# Tuning a minibinder against 5-formyltetrahydrofolate cyclo-ligase

The target is 5-formyltetrahydrofolate cyclo-ligase from Gammaproteobacteria.

Target sequence: MQETKAQLRRRMRAARRGLSPYLQRRAATAVASRLSRSSPFRRARHIGIYWPMDGEVDVRGLVRQFPAKHFYLPVLPAAPRPQLRFRHWSGGTLNYRNRYRIPEPLRGPVQSPWRLDLVLVPLVAFDPAGGRLGMGAGFYDRTFAFKRRLPGAGPQMIGVAHQLQCVEQLPVDGWDIPLSAVVTEQQLYRCG

Starting binder, 64 residues: SIEKLRKYFSDKEWEVFKKFLEGGKGKMLLKFMLPENPFDFSDEDYDEFNKEWDELFEELDKLR

Folding the sequences together gives this model.
């Protein structure tokens, strides 16, 4: 019996929300440690991160740990535009929430998606070969669509997930932007 | 300098890209692609980037 994408999303989100605060803190620390030792992260100066929602691994500690690097949070465009902006964030309090209730910086320079060195992408599920499942809105795929034509251009794309979100195999969608790697609290998977 | 972008294009693609720029097109492409420091851009700037990008790739697709 094959699980649908919708069923998989529900199962993974439930499992992720069930992680204790202790396990979430351990995951955040372990992921940050694995990233910090990776070549793409060490080389990167301009890094897109995300605000953790719904039990996602909290990558925000990287901002304090690496003050010589520049970190950017996604900002939703005015509807119906499909692409994210990435606005600089220095770790301060964010008071504005977008239409999905996600905090966004209102001030600071915006970085072009082309000029980011690394983007951390939150996942709902992934496989070891780099197959992935997101929430379905496709903002990252549309924002980085130029990489389909010029795959060496723009940032390295690293998925971030808890290990429990790993599945044996996911279908490949031809218009998904490929990930260079996926990092969990247990492992860094190199993809491709 | 646009030379930073050379590595992403084949020889023929690079000639097309340079010609595209010579026509006065691609100002927003270069703003997105080249400066290392962040700049603030509007939704309208992003729309213009996407339009120029689509036009460039229509030209590049003729090489296939």
């Amino acid at each position: 019996m094959q699980e649908t994408k919708a069923q998989l999303r529900r199962r993974m989100r439930a499992a992720r929300r069930g992680l204790s605060p202790y396990l979430q803190r351990r995951a955040a620390t372990a992921v940050a440690s694995r990233l910090s030792r990776s070549s793409p992260f060490r080389r990167a100066r301009h890094i897109g991160i995300y605000w953790p929602m719904d039990g996602e691994v909290d990558v925000r500690g990287l901002v304090r740990q690496f003050p010589a690097k520049h970190f950017y949070l996604p900002v939703l465009p005015a509807a119906p535009r499909p692409q994210l902006r990435f606005r600089h964030w220095s770790g301060g309090t964010l008071n504005y929430r977008n239409r999905y209730r996600i905090p966004e910086p209102l001030r600071g320079p915006v970085q072009s998606p082309w000029r980011l060195d690394l983007v951390l992408v939150p996942l709902v599920a992934f496989d070891p070969a780099g197959g992935r499942l997101g929430m379905g809105a496709g903002f990252y795929d549309r924002t980085f669509a130029f990489k389909r034509r010029l795959p060496g251009a723009g940032p390295q794309m690293i998925g971030v997930a808890h290990q429990l979100q790993c599945v044996e195999q996911l279908p490949v969608d031809g218009w998904d932007i490929p990930l260079s790697a996926v990092v969990t609290e247990q492992q860094l998977y190199r993809c491709g | 300098s646009i030379e930073k972008l050379r590595k992403y294009f084949s020889d023929k693609e690079w000639e097309v890209f340079k010609k595209f720029l010579e026509g006065g097109k691609g100002k927003m492409l270069l703003k997105f692609m080249l400066p290392e420091n962040p700049f603030d851009f509007s939704d309208e700037d992003y729309d213009e980037f996407n339009k120029e990008w689509d036009e460039l790739f229509e030209e590049l697709d003729k090489l296939r």

Every structure and binding change here is a computer's prediction, not an experimental observation.

## 1. F39D

Is the F39D variant predicted to bind more or less tightly than the starting design? Much less tightly. The binder's F39 sits in the loop between helices 3 and 4 and packs against the target's R115. Aspartate might seem a natural partner for arginine, but the variant has no reliable docked position. The ring's broad surface probably matters more here than an opposite charge.

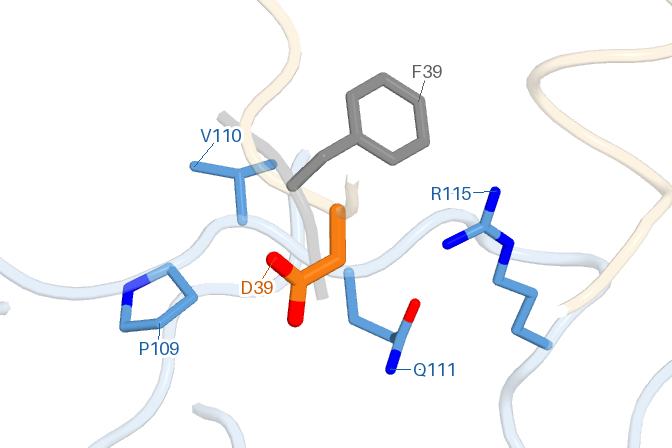
F39D near the target's P109, V110, Q111 and R115, with the old side chain gray, the new one orange and target residues blue. Only one of the repeated predictions is pictured each time, with dashes for its possible hydrogen bonds; the text goes by what most predictions agree on, which may be fewer bonds.

## 2. D40W

How does D40W affect predicted binding? Negatively, and by a lot. D40, in the same binder loop, only grazes the target's R87 and V110, and with tryptophan the model cannot settle on a complex. Such light contacts don't explain the drop, though the loop may need a small or acidic residue here. The starting design remains the current lead.

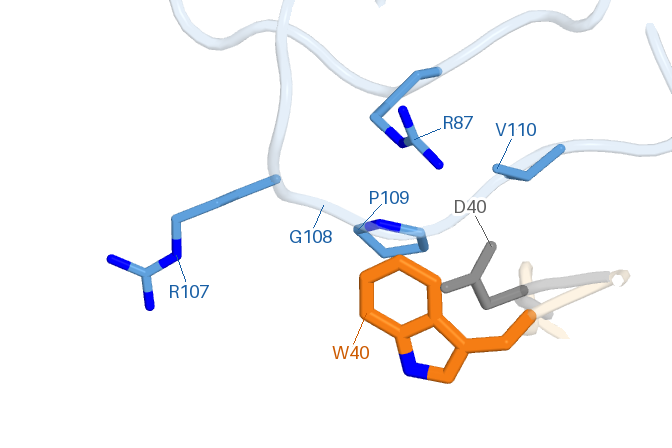
D40W beside the target's R87 and R107 through V110.

## 3. F41Y

Does F41Y retain, exceed or fall short of the current lead's predicted binding? It falls short. The binder's loop residue F41 rests against the target's R85, V110 and S112, and its backbone hydrogen-bonds to R85. Tyrosine adds only a hydroxyl, yet the docking becomes uncertain. The site may lack room or a partner for that polar group.

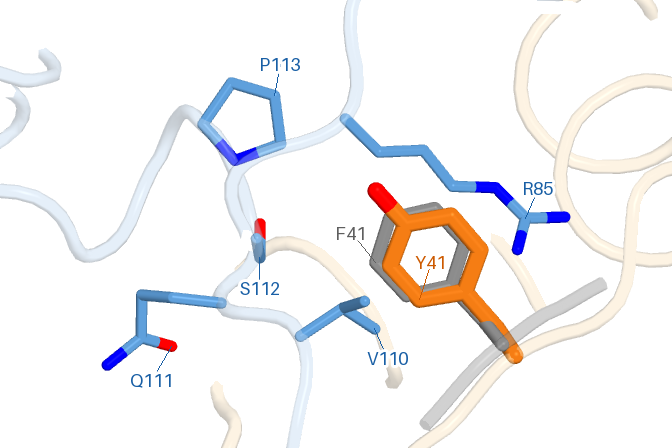
F41Y with the target's R85 and V110 through P113.

## 4. P35E

Should P35E be a priority when choosing binders to make? Yes, predicted binding rises. Just past the binder's helix 3, P35 hardly reaches the target's R115, whereas E35 makes a backbone hydrogen bond to it. Removing proline may let the loop relax, and a negative charge plausibly suits this arginine-rich surface. The P35E design becomes the current lead.

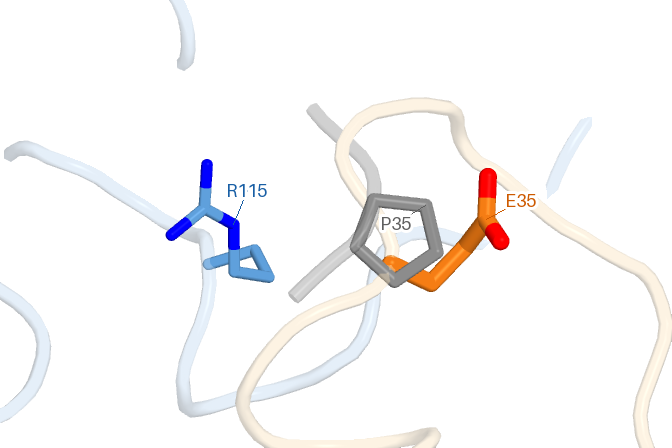
P35E next to the target's R115.

## 5. E13A

Could E13A boost binding? No, it is predicted to weaken it sharply. Neither glutamate nor alanine at this spot in the binder's helix 2 holds a steady target contact in this comparison, so direct contacts don't account for the loss. Elsewhere, the binder's Y8 comes away from the target's W114, hinting at an indirect effect on how the helices sit.

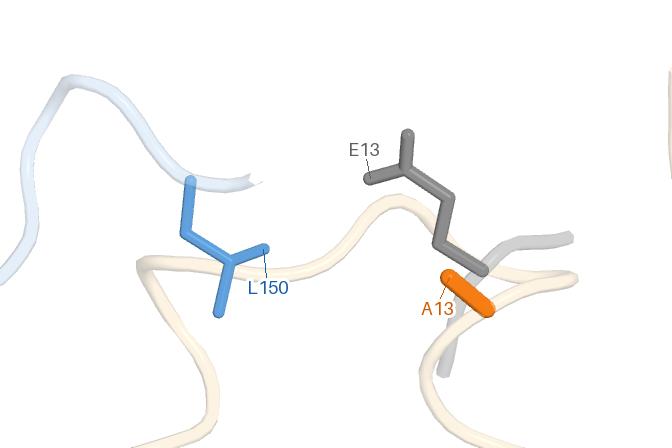
E13A and the target's L150.

## 6. W53L

What should we expect from W53L? Probably stronger binding. In the binder's helix 4, W53 lies against the target's W114, F146 and L150, while leucine keeps only F146. However, the binder's F57 now packs against L150, and its E36 gains a backbone hydrogen bond to the target's Q111, although the bond from E35 to R115 disappears.

The smaller hydrophobic side chain may let its neighbors settle more comfortably. The current lead is now P35E/W53L.

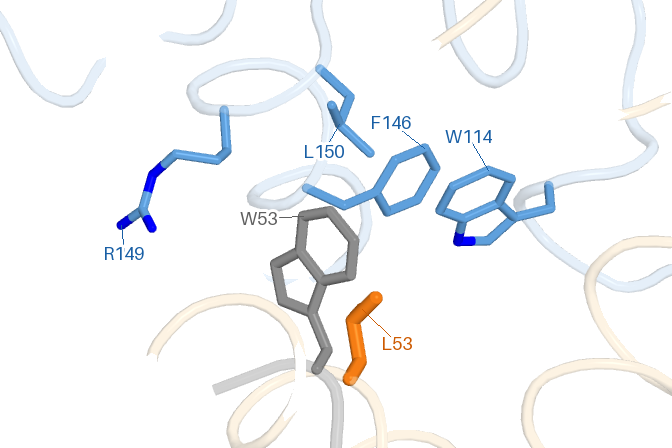
W53L among the target's W114, F146, R149 and L150.

## 7. F41L

Would the F41L variant be expected to bind more or less tightly than the current lead? Less tightly. Leucine still touches the target's R85 and V110, but the backbone hydrogen bonds from binder residues 41 and 42 to R85 both go. New packing between the binder's F39 and the target's S112 does not appear to compensate. Together with F41Y, this suggests that the loop prefers phenylalanine's flat, nonpolar ring.

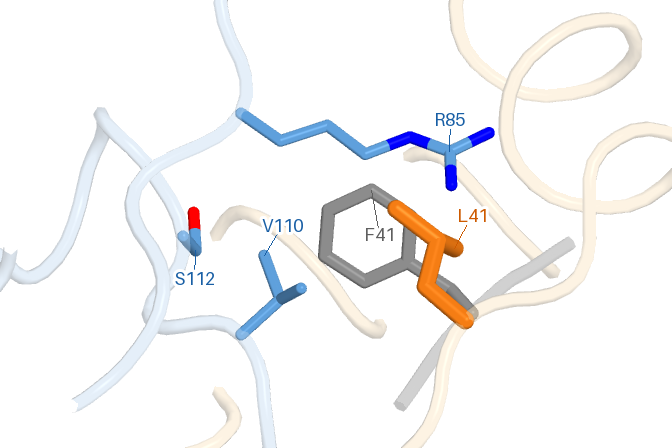
F41L against the target's R85, V110 and S112.

## 8. F39D on P35E/W53L

What does F39D do to predicted binding in this newer background? It lowers it severely. In the current lead, the binder's F39 makes a backbone-to-backbone hydrogen bond with the target's V110. Aspartate has the same backbone atoms, yet once again no convincing complex emerges. The side chain may be what positions this stretch of loop.

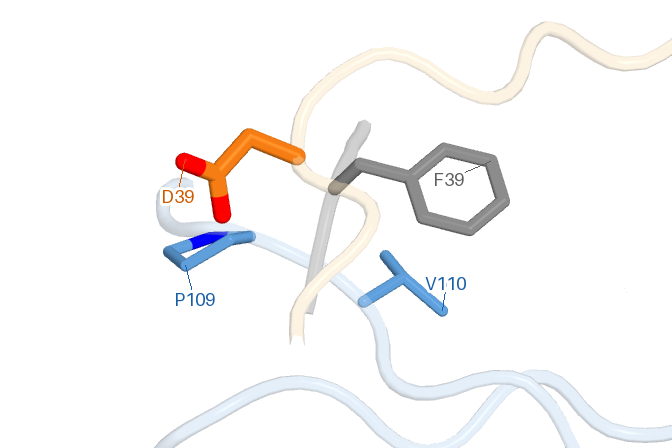
F39D near the target's P109 and V110, with the variant overlaid on the earlier design's pose.

## 9. F39A

Is F39A predicted to match, beat or trail the current lead? It trails. Alanine keeps the backbone bond to the target's V110, but the neighbors suffer: the binder's E36 loses its bond to the target's Q111, and F41 loses both its packing and its bond with R85. The ring likely braces the loop, so removing it is costly, and putting a charge in its place is costlier.

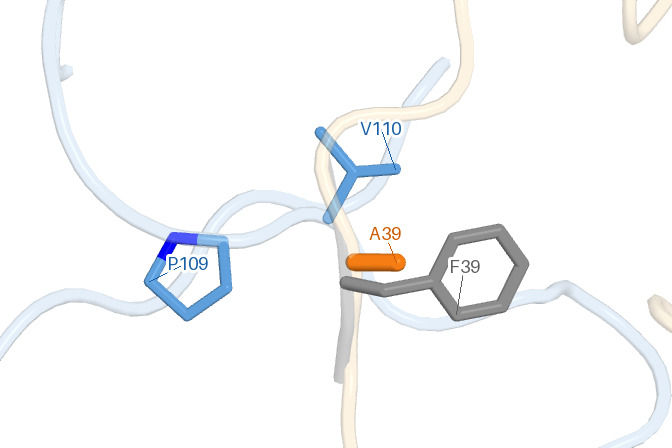
F39A alongside the target's P109 and V110.

## 10. E35K

Does E35K deserve a place near the front of the queue? No, predicted binding falls steeply. The binder's E35 now only brushes the target's Q111 and R115. Lysine makes a backbone hydrogen bond to R115, while the binder's L53 loses touch with the target's F146.

That kind of bond accompanied a gain with P35E, so it cannot be the whole story. Charge fits both results better, since this arginine-rich region should welcome glutamate and repel lysine.

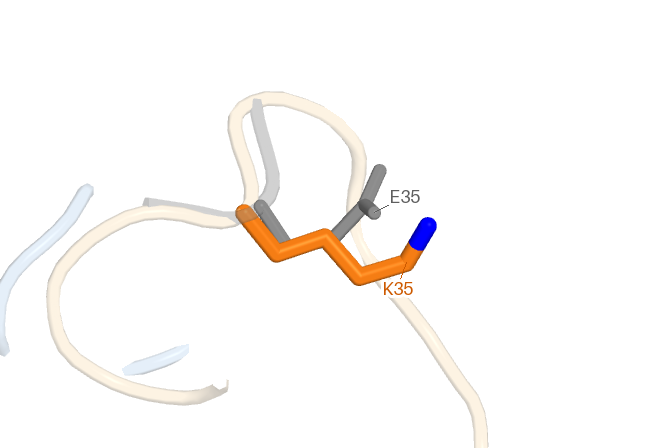
E35K, with no target residue close enough to be drawn.

## 11. E13H

Might E13H strengthen binding? No, it is predicted to stay about level. The binder's E13 skims the target's L150 in this comparison, and histidine makes no lasting contact. A potentially repulsive approach between the binder's R64 and the target's R149 also disappears, without evident benefit. Since histidine is tolerated and alanine is not, position 13 may need a sizable polar side chain more than a negative charge. The current lead keeps E13.

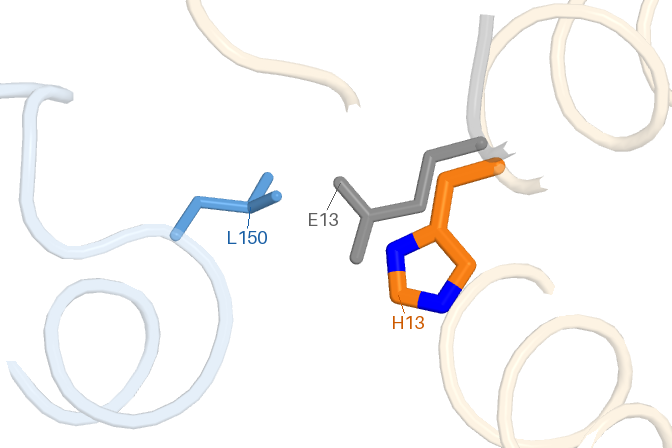
E13H and the target's L150.

## 12. F49Y

What is likely to happen with F49Y? Expect stronger binding. F49, on the binder's helix 4, packs against the target's W114, and tyrosine keeps that packing while adding a hydrogen bond to the same residue. This seems to outweigh the contacts lost between the binder's F32 and the target's S112, and between F41 and R85.

Unlike at position 41, the added hydroxyl has an apparent partner. The current lead becomes P35E/F49Y/W53L.

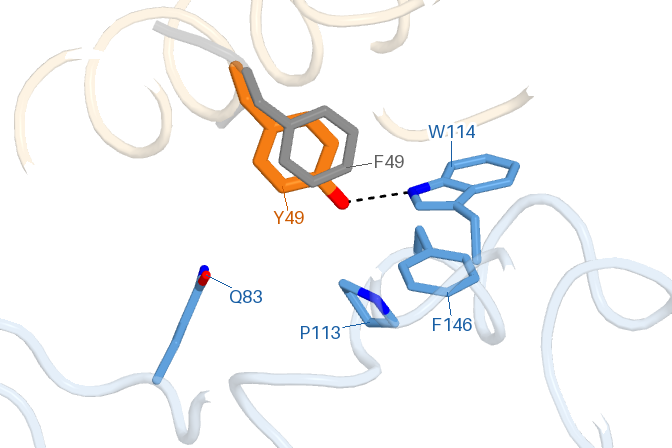
F49Y with the target's Q83, P113, W114 and F146.

## 13. M33K

Does the model have M33K binding more or less tightly than the current lead? Far less tightly. M33, in the binder's helix 3, lies against the target's W114, and with lysine there is no dependable binding arrangement. Both side chains are long and flexible, but lysine probably pushes a charge into a hydrophobic contact on an already positive surface.

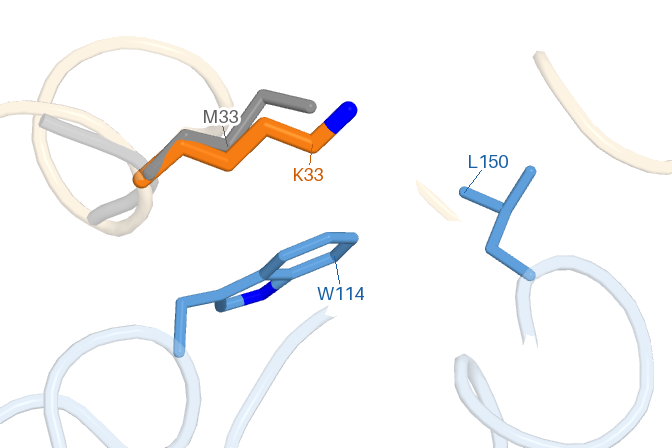
M33K near the target's W114 and L150.

## 14. Y8N

How does predicted binding respond to Y8N? It hardly changes. Y8, in the binder's helix 1, covers the target's loop residues G152 and A153. Asparagine gives up G152, still touches A153 and hydrogen-bonds to its backbone. The trade of packing for a polar bond looks roughly even, and the current lead keeps Y8.

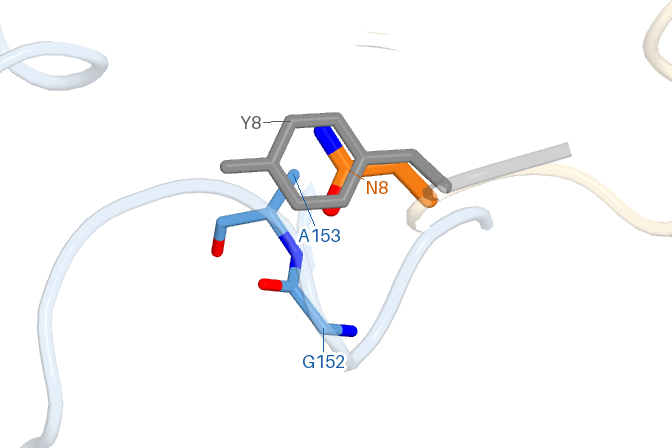
Y8N beside the target's G152 and A153.

## 15. L34Q

Does L34Q preserve, improve on or fall below the current lead's computed binding? It falls below. At the end of the binder's helix 3, leucine and glutamine alike make only glancing contact with the target's R115. The binder's L29 gains packing with the target's W114, but E36 loses its backbone bond to Q111. Leucine may help set the path of the following loop, though the contacts leave this uncertain.

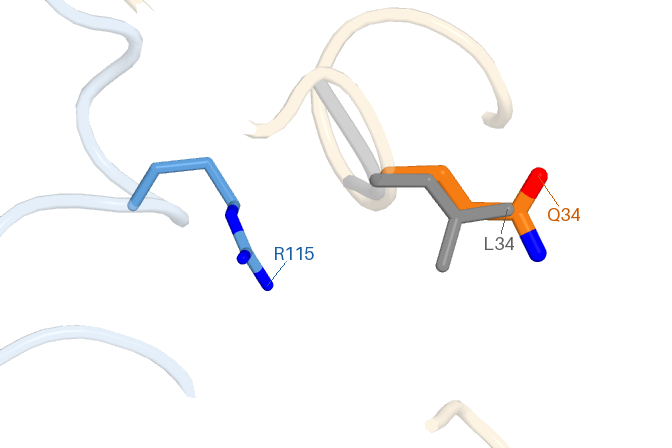
L34Q next to the target's R115.

## 16. D47E

Is there a reason to prioritize D47E? Not particularly, as predicted binding is about the same. D47, in the binder's helix 4, forms a salt bridge with the target's R81. The longer glutamate finds no steady partner, and the binder's D43 also loses its packing and salt bridge with R81. Those contacts may contribute little, perhaps because they are exposed to water. The current lead keeps D47.

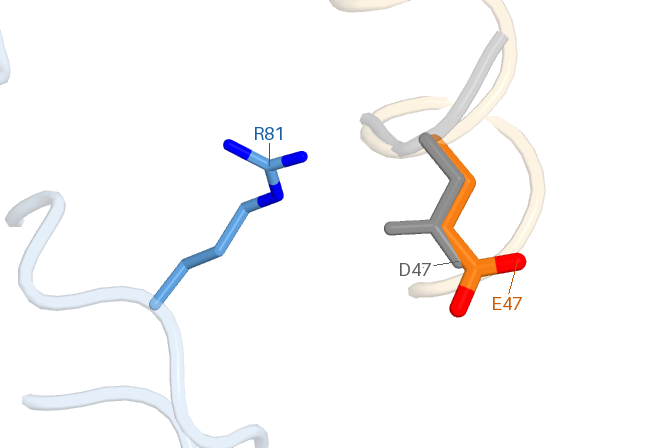
D47E and the target's R81.

## What this target wants from a binder

The best design overall is P35E/F49Y/W53L, which has a confidently modelled interface and is predicted to bind far better than the starting design.

Final binder: SIEKLRKYFSDKEWEVFKKFLEGGKGKMLLKFMLEENPFDFSDEDYDEYNKELDELFEELDKLR

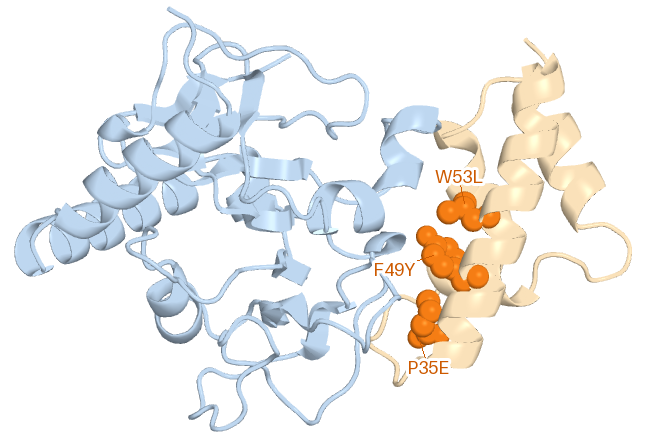
The whole final complex, with the target pale blue, the binder pale orange and the side chains that differ from the start as orange spheres.

The predictions favor a well-fitted hydrophobic contact over the target's W114, F146 and L150. On the binder, that means methionine at 33, a tyrosine at 49 that both packs and hydrogen-bonds, and leucine rather than bulky tryptophan at 53. The binder's F9, F32 and F57 extend this surface, although their importance is untested.

They also favor a well-supported binder loop running along the target's P109 to Q111, held by backbone bonds from E36 and F39. Phenylalanine does best among the residues tried at 39 and 41, with leucine at 34 and aspartate at 40, even though some of these side chains make little direct contact.

Around the target's arginines, the modelled interface is acidic. The binder's E36 pairs with R115, D43 with R81 and R85, D47 with R81, and E13 and D61 with R149. Glutamate is preferred at 35 without needing a salt bridge. Not every pair seems essential, since E13H and D47E are tolerated, as is Y8N.

The substitutions the predictions most strongly disfavor are lysine at 33 or 35, aspartate at 39, tryptophan at 40 and alanine at 13.